# Engineering a minibinder against Ehrlichia canis Obg

The target was the OBG-type G domain of the GTPase Obg from Ehrlichia canis.

Target sequence: SDVGIIGLPNAGKSSFLASCTNSKTKIADYPFTTLEPHLGVAFIDNTELVLADIPGLIPGAHLGHGIGDKFLKHIERCSILLHIIDCTLDNIIESYECIRKELSFYNKELSNKTEFIVLNKSDLLDKKEINQKKQILSNHTKKEIFISSIKNNRYPILSTLIKQIHK

Starting binder: SKAEQNLQYLVYFIYEGRKEKAEKYYDLFMKEAPENLRMVLDDMSESLKEGKKEAKKNGDEKRYESFEYVIKEWEKSRQ

Predicted structure:
Amino acid sequence: SDVGIIGLPNAGKSSFLASCTNSKTKIADYPFTTLEPHLGVAFIDNTELVLADIPGLIPGAHLGHGIGDKFLKHIERCSILLHIIDCTLDNIIESYECIRKELSFYNKELSNKTEFIVLNKSDLLDKKEINQKKQILSNHTKKEIFISSIKNNRYPILSTLIKQIHK
Amino acid sequence: SKAEQNLQYLVYFIYEGRKEKAEKYYDLFMKEAPENLRMVLDDMSESLKEGKKEAKKNGDEKRYESFEYVIKEWEKSRQ
């Protein structure tokens, strides 16, 4: 996989993946107790980009149980991470840090992977609220932050990801 | 699910030593979590006890209290 999609449960990772993929859907069964990722293929500028919806981090998995090992293998294979954050949550810093701490518990190298952030569900907030949330997060991290809604074209995000992967 | 989200927050706040937040998310989690999801706390029991022991060794009272809270509440819920 080229891109690992991470984020809290209910952040909209699966719907984001679905919106980025063409008619080819590679949806594996995602039973409640397994960590098999959903894979999608996006075609942009005649380039193929493989994205994996990495299941939410299950607490305790970072302590060496079998679920954690499968999660780590999927994340380690990704060139970059795409962190989906539900911008309607009360404290987006805590949302961001929750996932960052889980990554660091698994592997220091994972926490250092190139990461882009998407403030998702922006259509549920007015523009002033979205700008405030983006500013708050920008003061906390220097990572590039995208705004996403159901109305937005995914092309700018995907184009940036392809450029990062190919240099 | 909302219960899964609350569980991830709960664990985060426990390990951060933010007991009041851990209490909030424990209550939210236990209110709606199905039994198989609640059992993640049982799977974590050794890790929680190790975290409490480490916090005591390091003199980290806030983390000690957050670990102790969840361990005790989980044990009570299993009676």

All structures and effects on binding were computed rather than measured.

## 1. E4->M and Y12->K

Carrying E4->M and Y12->K, the binder was predicted to bind far less readily than the starting design, which served as the reference. In the reference's helix 1, E4 rested on target P9, and Y12 covered target E97, C98 and K101. The mutant had no reliable pose; lysine probably made a poor substitute for a ring beside the positive target K101.

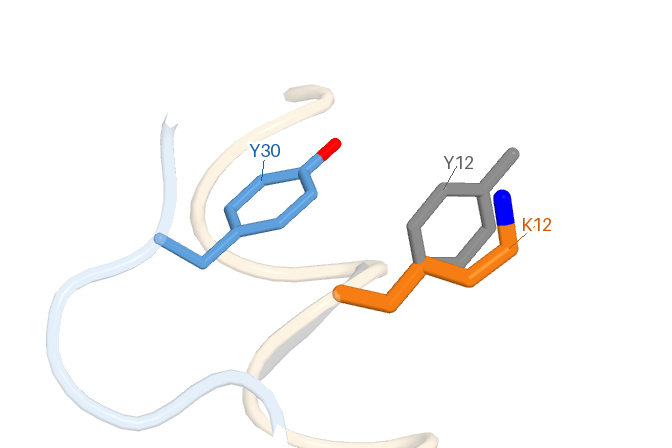
Y12->K overlaid near target Y30, with the old side chain gray, the new one orange and target residues blue. Dashes in these pictures mark polar contacts in a single prediction; the discussion ignores those that don't recur across predictions.

## 2. Y9->L and V11->A

Modelling of Y9->L and V11->A indicated impaired binding. In helix 1, Y9 had contacted target L8 and E94 and hydrogen-bonded to target S95, while V11 met target P59. Both side chains shrank, possibly costing packing, but the new placement was uncertain.

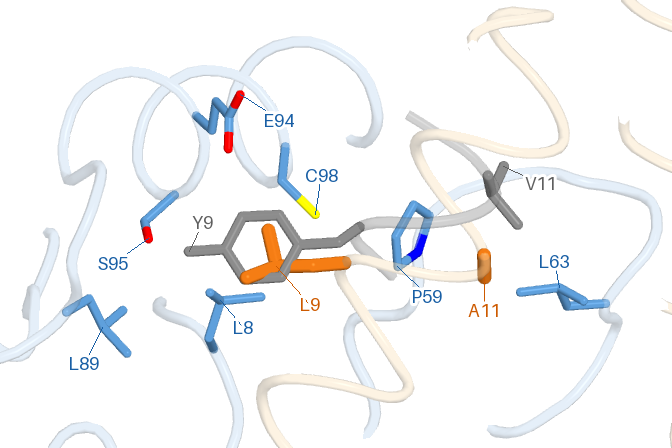
Y9->L and V11->A with target L8, P59, E94 and S95.

## 3. Q5->Y and V40->D

Against the reference, Q5->Y and V40->D sharply lowered predicted affinity. Binder Q5 had hydrogen-bonded to the backbone of target P9, whereas V40, in helix 3, had no steady partner. Without a dependable pose, the loss of the amide and the added charge both remained suspects.

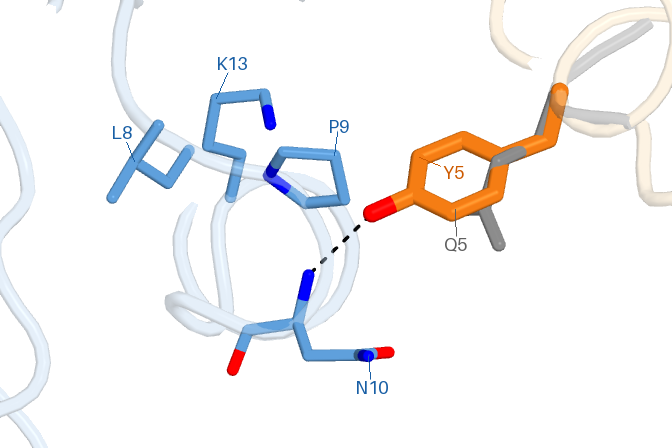
Q5->Y overlaid near target L8, P9, N10 and K13.

## 4. Q5->Y and S47->E

With Q5->Y and S47->E, the binder was expected to bind much less readily. It again gave up the glutamine, and a longer, charged side chain replaced the helix 3 serine lying against hydrophobic target L63. Either could have hurt, and no convincing complex emerged.

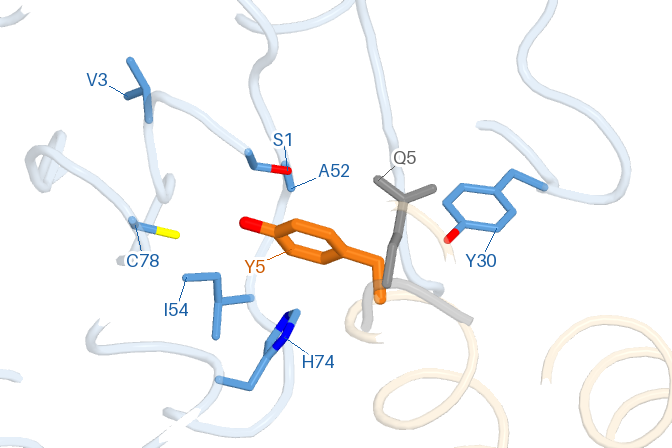
Q5->Y overlaid near target V3, Y30, I54 and H74.

## 5. Q8->H, Y9->F and E61->K

The prediction for Q8->H, Y9->F and E61->K was greatly improved binding. In helix 1, H8 kept glutamine's hydrogen bond to the backbone of target L57 and added one to target E102. F9 lost the hydroxyl bond to target S95 but packed against target L8, E94 and S95. K61, in helix 4, made no steady contact.

Histidine offers a compact ring that also hydrogen-bonds, which plausibly suited a site mixing nonpolar and acidic residues, although no mutation was isolated. Despite losing the salt bridge from binder K21 to target E94, this mutant became the reference.

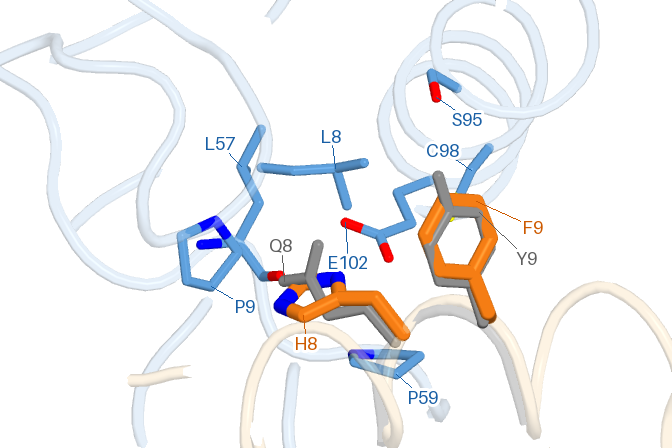
Q8->H and Y9->F with target L8, L57, S95 and E102.

## 6. E20->A and V40->T

Relative to the new reference, E20->A and V40->T raised predicted affinity. Position 20, in helix 2, made no steady contact either way, and T40 only grazed target I58 and A61. The benefit may have been indirect, as binder V11 reached target I58 and the K21 salt bridge returned. Both mutations were carried forward.

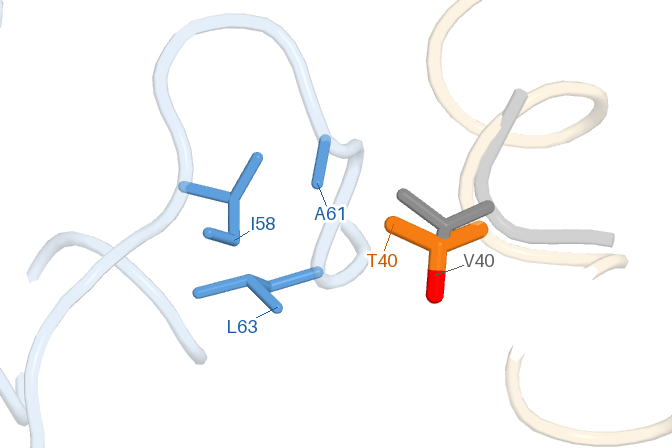
V40->T with target I58, A61 and L63.

## 7. F9->L and D43->E

Given F9->L and D43->E, the binder was predicted to engage far less readily. L9 still met target L8 and C98 but lost target E94 and S95, and position 43, in helix 3, stopped brushing target G60 and A61. The binder shifted and its Q5 hydrogen bond broke, suggesting that leucine could not span the ring's footprint.

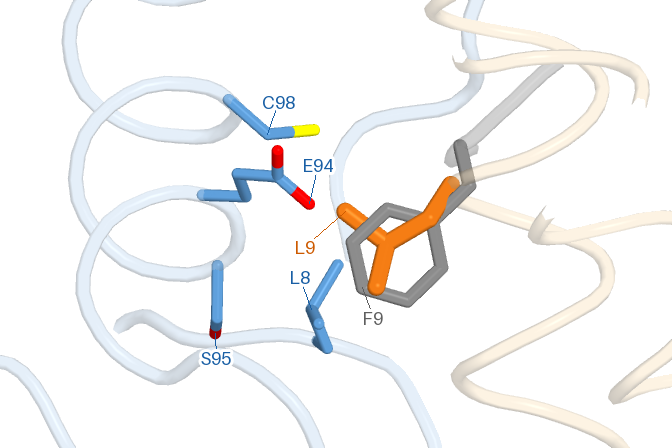
F9->L with target L8, E94, S95 and C98.

## 8. H8->Y and F13->H

Modelling of H8->Y and F13->H showed severely impaired binding. Y8 packed more widely and bonded to the backbone of target G56, but lost the bond to target E102. H13 gained a hydrogen bond to target E94, while binder R18 lost its salt bridge there. The extra packing apparently did not offset the losses.

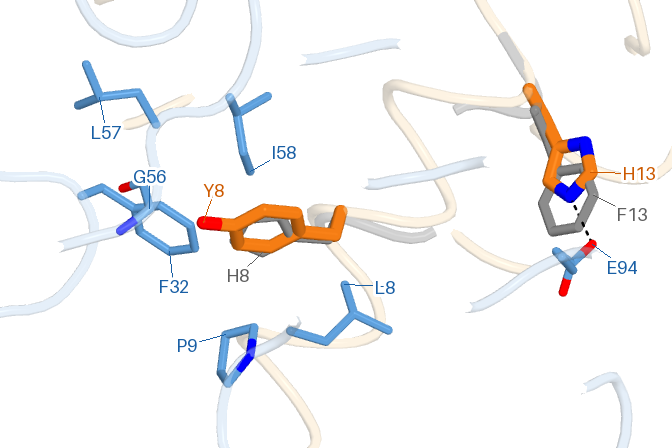
H8->Y and F13->H with target F32, G56, I58 and E94.

## 9. Y12->V, M44->F and S47->I

With the reference as baseline, Y12->V, M44->F and S47->I greatly lowered computed affinity. V12 lost target E94 and E97 while picking up target E102 and F105. In helix 3, F44 merely skimmed target P59, whereas methionine had lain against target I58 and A61, and I47 reached target L63 and H65. The binder moved, perhaps because two supports had changed shape.

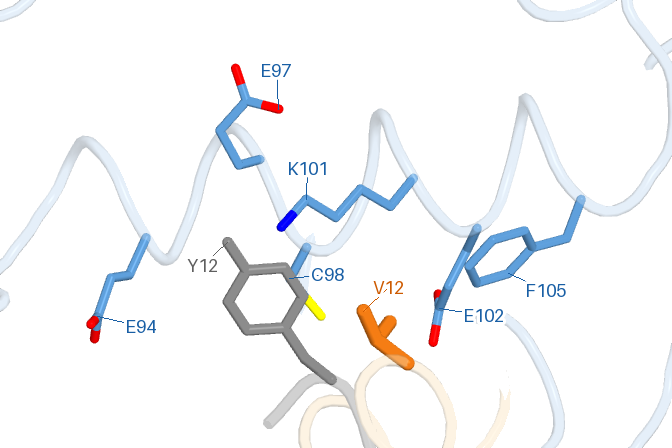
Y12->V with target E94, E97, C98, K101, E102 and F105.

## 10. F13->Y, R38->K and T40->V

Bearing F13->Y, R38->K and T40->V, the binder was expected to bind far less readily. Y13 hydrogen-bonded to target E94, V40 met target F32, and position 38 still had no steady partner. However, binder K21 lost its salt bridge and binder E4 approached the like-charged target D29, a possible electrostatic cost.

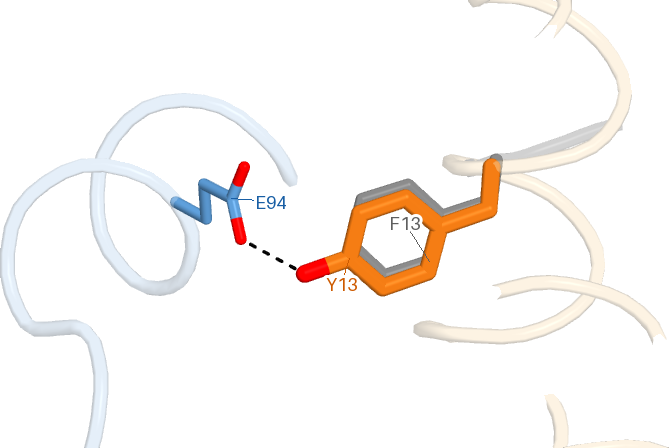
F13->Y with target E94.

## 11. Y12->L and F13->G

For Y12->L and F13->G, the prediction was greatly impaired binding. Both rings had lain on the target helix bearing E94, and the mutant could not be placed reliably. Besides removing contact surface, glycine may have loosened the binder's helix 1.

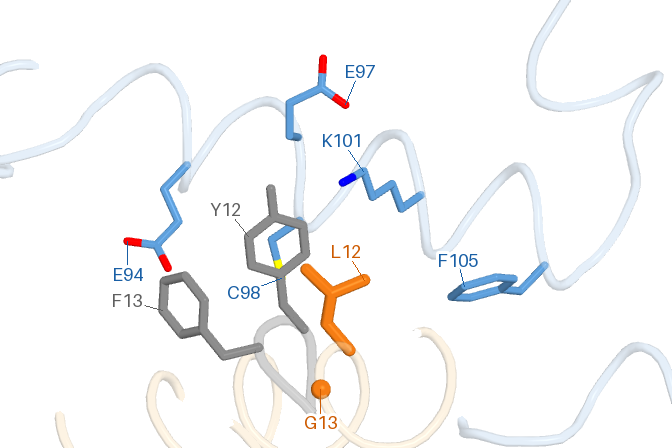
Y12->L and F13->G with target E94, E97, C98 and K101.

## 12. F13->Y and D43->F

Compared with the reference, F13->Y and D43->F lowered predicted affinity. Y13 stayed against target E94, and F43 found target H65, but binder Y12 left target K101. As in the other F13->Y mutant, the binder's K21 salt bridge disappeared, hinting that tyrosine interfered with it.

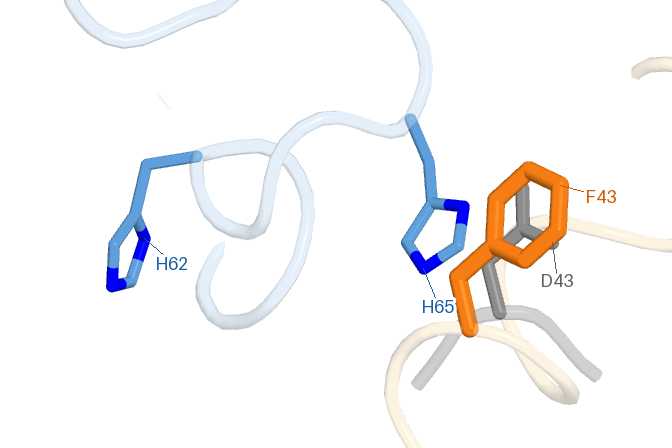
D43->F with target H62 and H65.

## 13. H8->R, F9->Y and D43->F

After H8->R, F9->Y and D43->F, the modelled binder bound much less readily. No trustworthy pose showed why. Arginine could in principle pair with target E102, but may have been too long for histidine's niche among target L8, P9, G56 and I58.

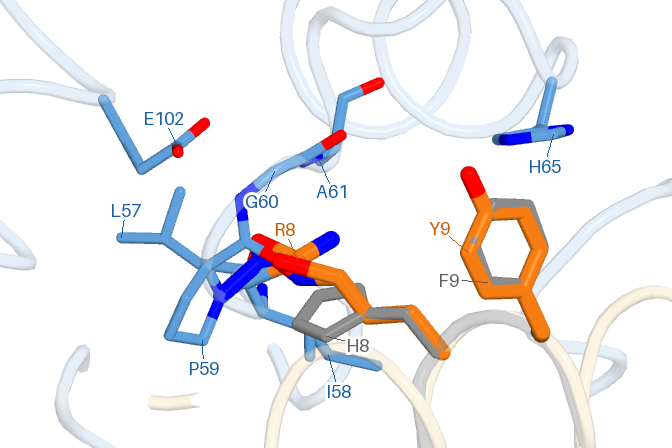
H8->R and F9->Y overlaid near target L57, I58, P59 and E102.

## 14. Q5->L, H8->V and F9->A

Calculations for Q5->L, H8->V and F9->A gave severely impaired binding. The mutations removed the groups that had bonded to target P9 and E102, along with the ring over target L8 and C98. The pose was unresolved, plausibly because helix 1 had lost several anchors at once.

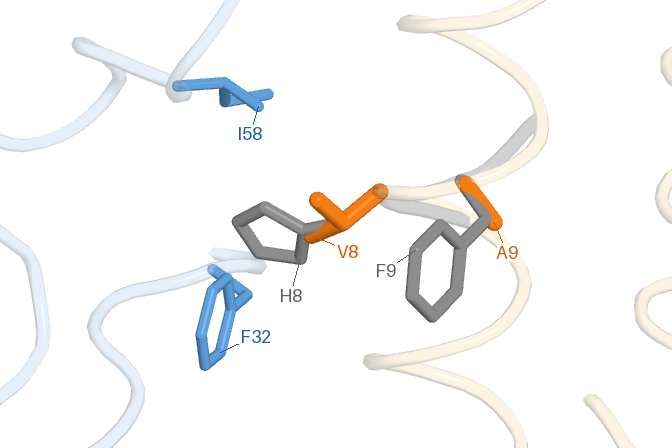
H8->V and F9->A overlaid near target F32 and I58.

## 15. H8->F, Y12->F and S47->E

Against the reference, H8->F, Y12->F and S47->E steeply reduced predicted affinity. Positions 8 and 12 kept rings but lost their polar groups, and a charge replaced the serine grazing target G60. No pose was secure, but phenylalanine cannot supply histidine's hydrogen bond to target E102, which may have contributed.

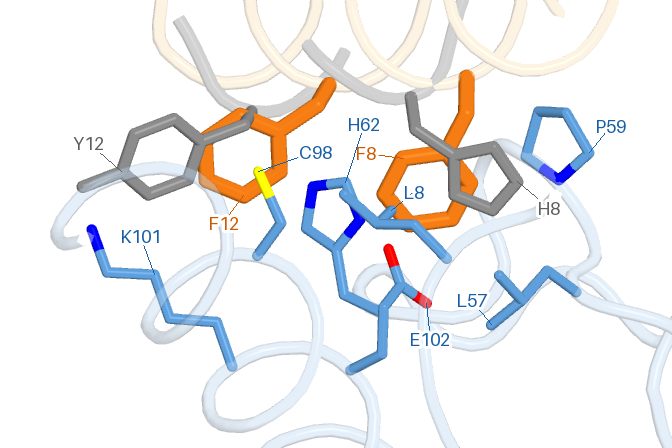
H8->F and Y12->F with target L8, C98, K101 and E102.

## 16. Q5->Y and M44->F

With Q5->Y and M44->F, the binder was predicted to bind far less readily. Y5 traded the hydrogen bond to target P9 for contact with target L89, and F44 lay on target P59 and G60 instead of I58 and A61. Binder S1 also released target N10, so the bulkier rings seemed to disturb the fit along the target's loops.

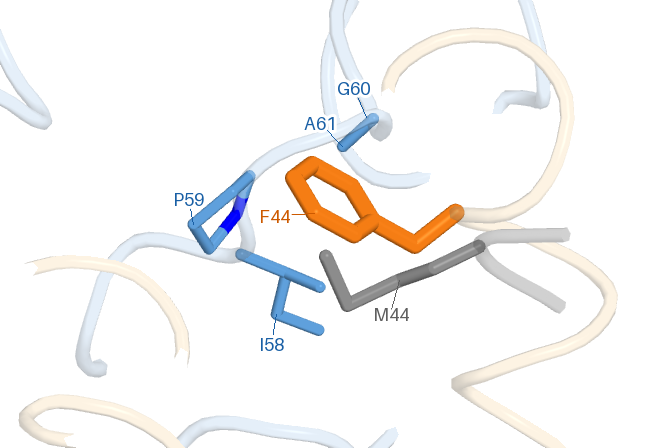
M44->F with target I58, P59, G60 and A61.

## 17. S1->Y, K2->Y and V11->I

Modelling of S1->Y, K2->Y and V11->I indicated greatly impaired binding. At the binder's N terminus, Y1 kept the backbone hydrogen bond to target N10, which Y2 still brushed. I11, like valine, met target I58 and P59. These nearly unchanged contacts did not explain the result.

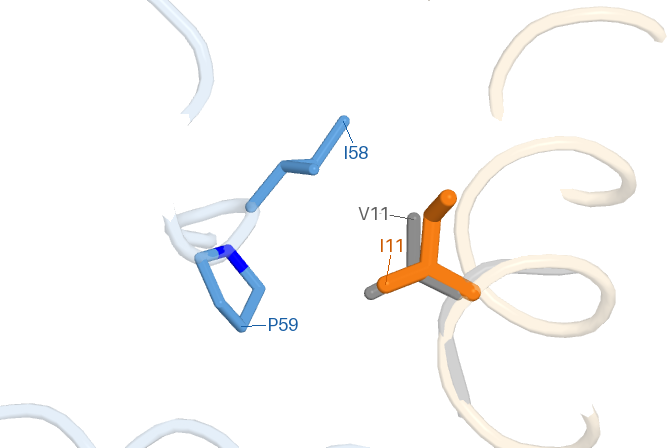
V11->I with target I58 and P59.

## 18. E4->M, Y12->E and K21->Y

Relative to the reference, E4->M, Y12->E and K21->Y sharply lowered computed affinity. The mutant altered a contact with target P9, removed the lysine paired with target E94, and put an acid where tyrosine had faced target E94 and E97. Repulsion was plausible, although no reliable pose confirmed it.

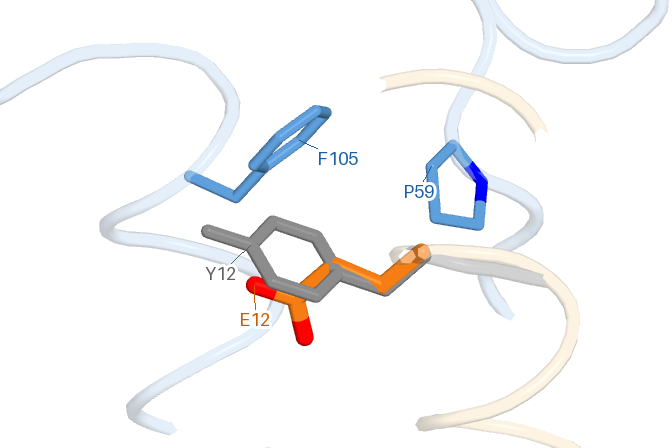
Y12->E overlaid near target P59 and F105.

## 19. V11->S and F13->H

Carrying V11->S and F13->H, the binder was expected to bind more readily, and both mutations were kept. S11 touched target I58 and P59 more lightly than valine had. H13 and the helix 2 residue Y25 gained hydrogen bonds to target E94, perhaps outweighing the lost salt bridge from binder R18. F13->H had fared badly alongside H8->Y, which suggested that Y8 was the liability in that pair.

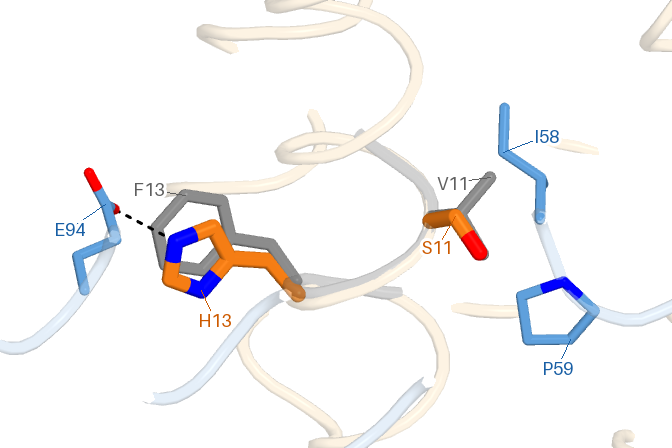
V11->S and F13->H with target I58, P59 and E94.

## The resulting design

Mutant 19 was the best overall, with a confidently modelled interface and far better predicted binding than the start. It combined Q8->H, Y9->F, V11->S, F13->H, E20->A, V40->T and E61->K.

Final binder: SKAEQNLHFLSYHIYEGRKAKAEKYYDLFMKEAPENLRMTLDDMSESLKEGKKEAKKNGDKKRYESFEYVIKEWEKSRQ

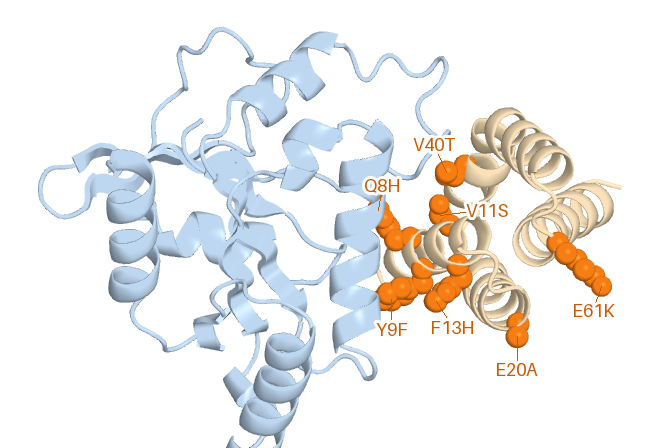
The final complex, with the target pale blue, the binder pale orange and side chains that differ from the start as orange spheres.

## What this target wants

Because mutations always came in groups, preferences at single positions were inferences. The predictions favored an interface carried by three rings on binder helix 1: histidine at 8, packing on the target's loops and bonding to target E102; phenylalanine at 9, spanning target L8, E94, S95 and C98; and tyrosine at 12, lying along the target helix from E94 to K101.

Around these, they favored glutamine at 5 for the backbone of target P9, flexible methionine at 44 for target I58 and A61, and the polar partners H13, K21 and Y25 for target E94. Small polar residues suited binder positions 11 and 40.

The predictions disfavored mutants that replaced binder Q5, H8 or Y12, removed the ring at 9, or placed tyrosine at 13 or phenylalanine at 44. They also argued against adding hydrophobic bulk at the expense of the hydrogen bonds to target P9 and E102.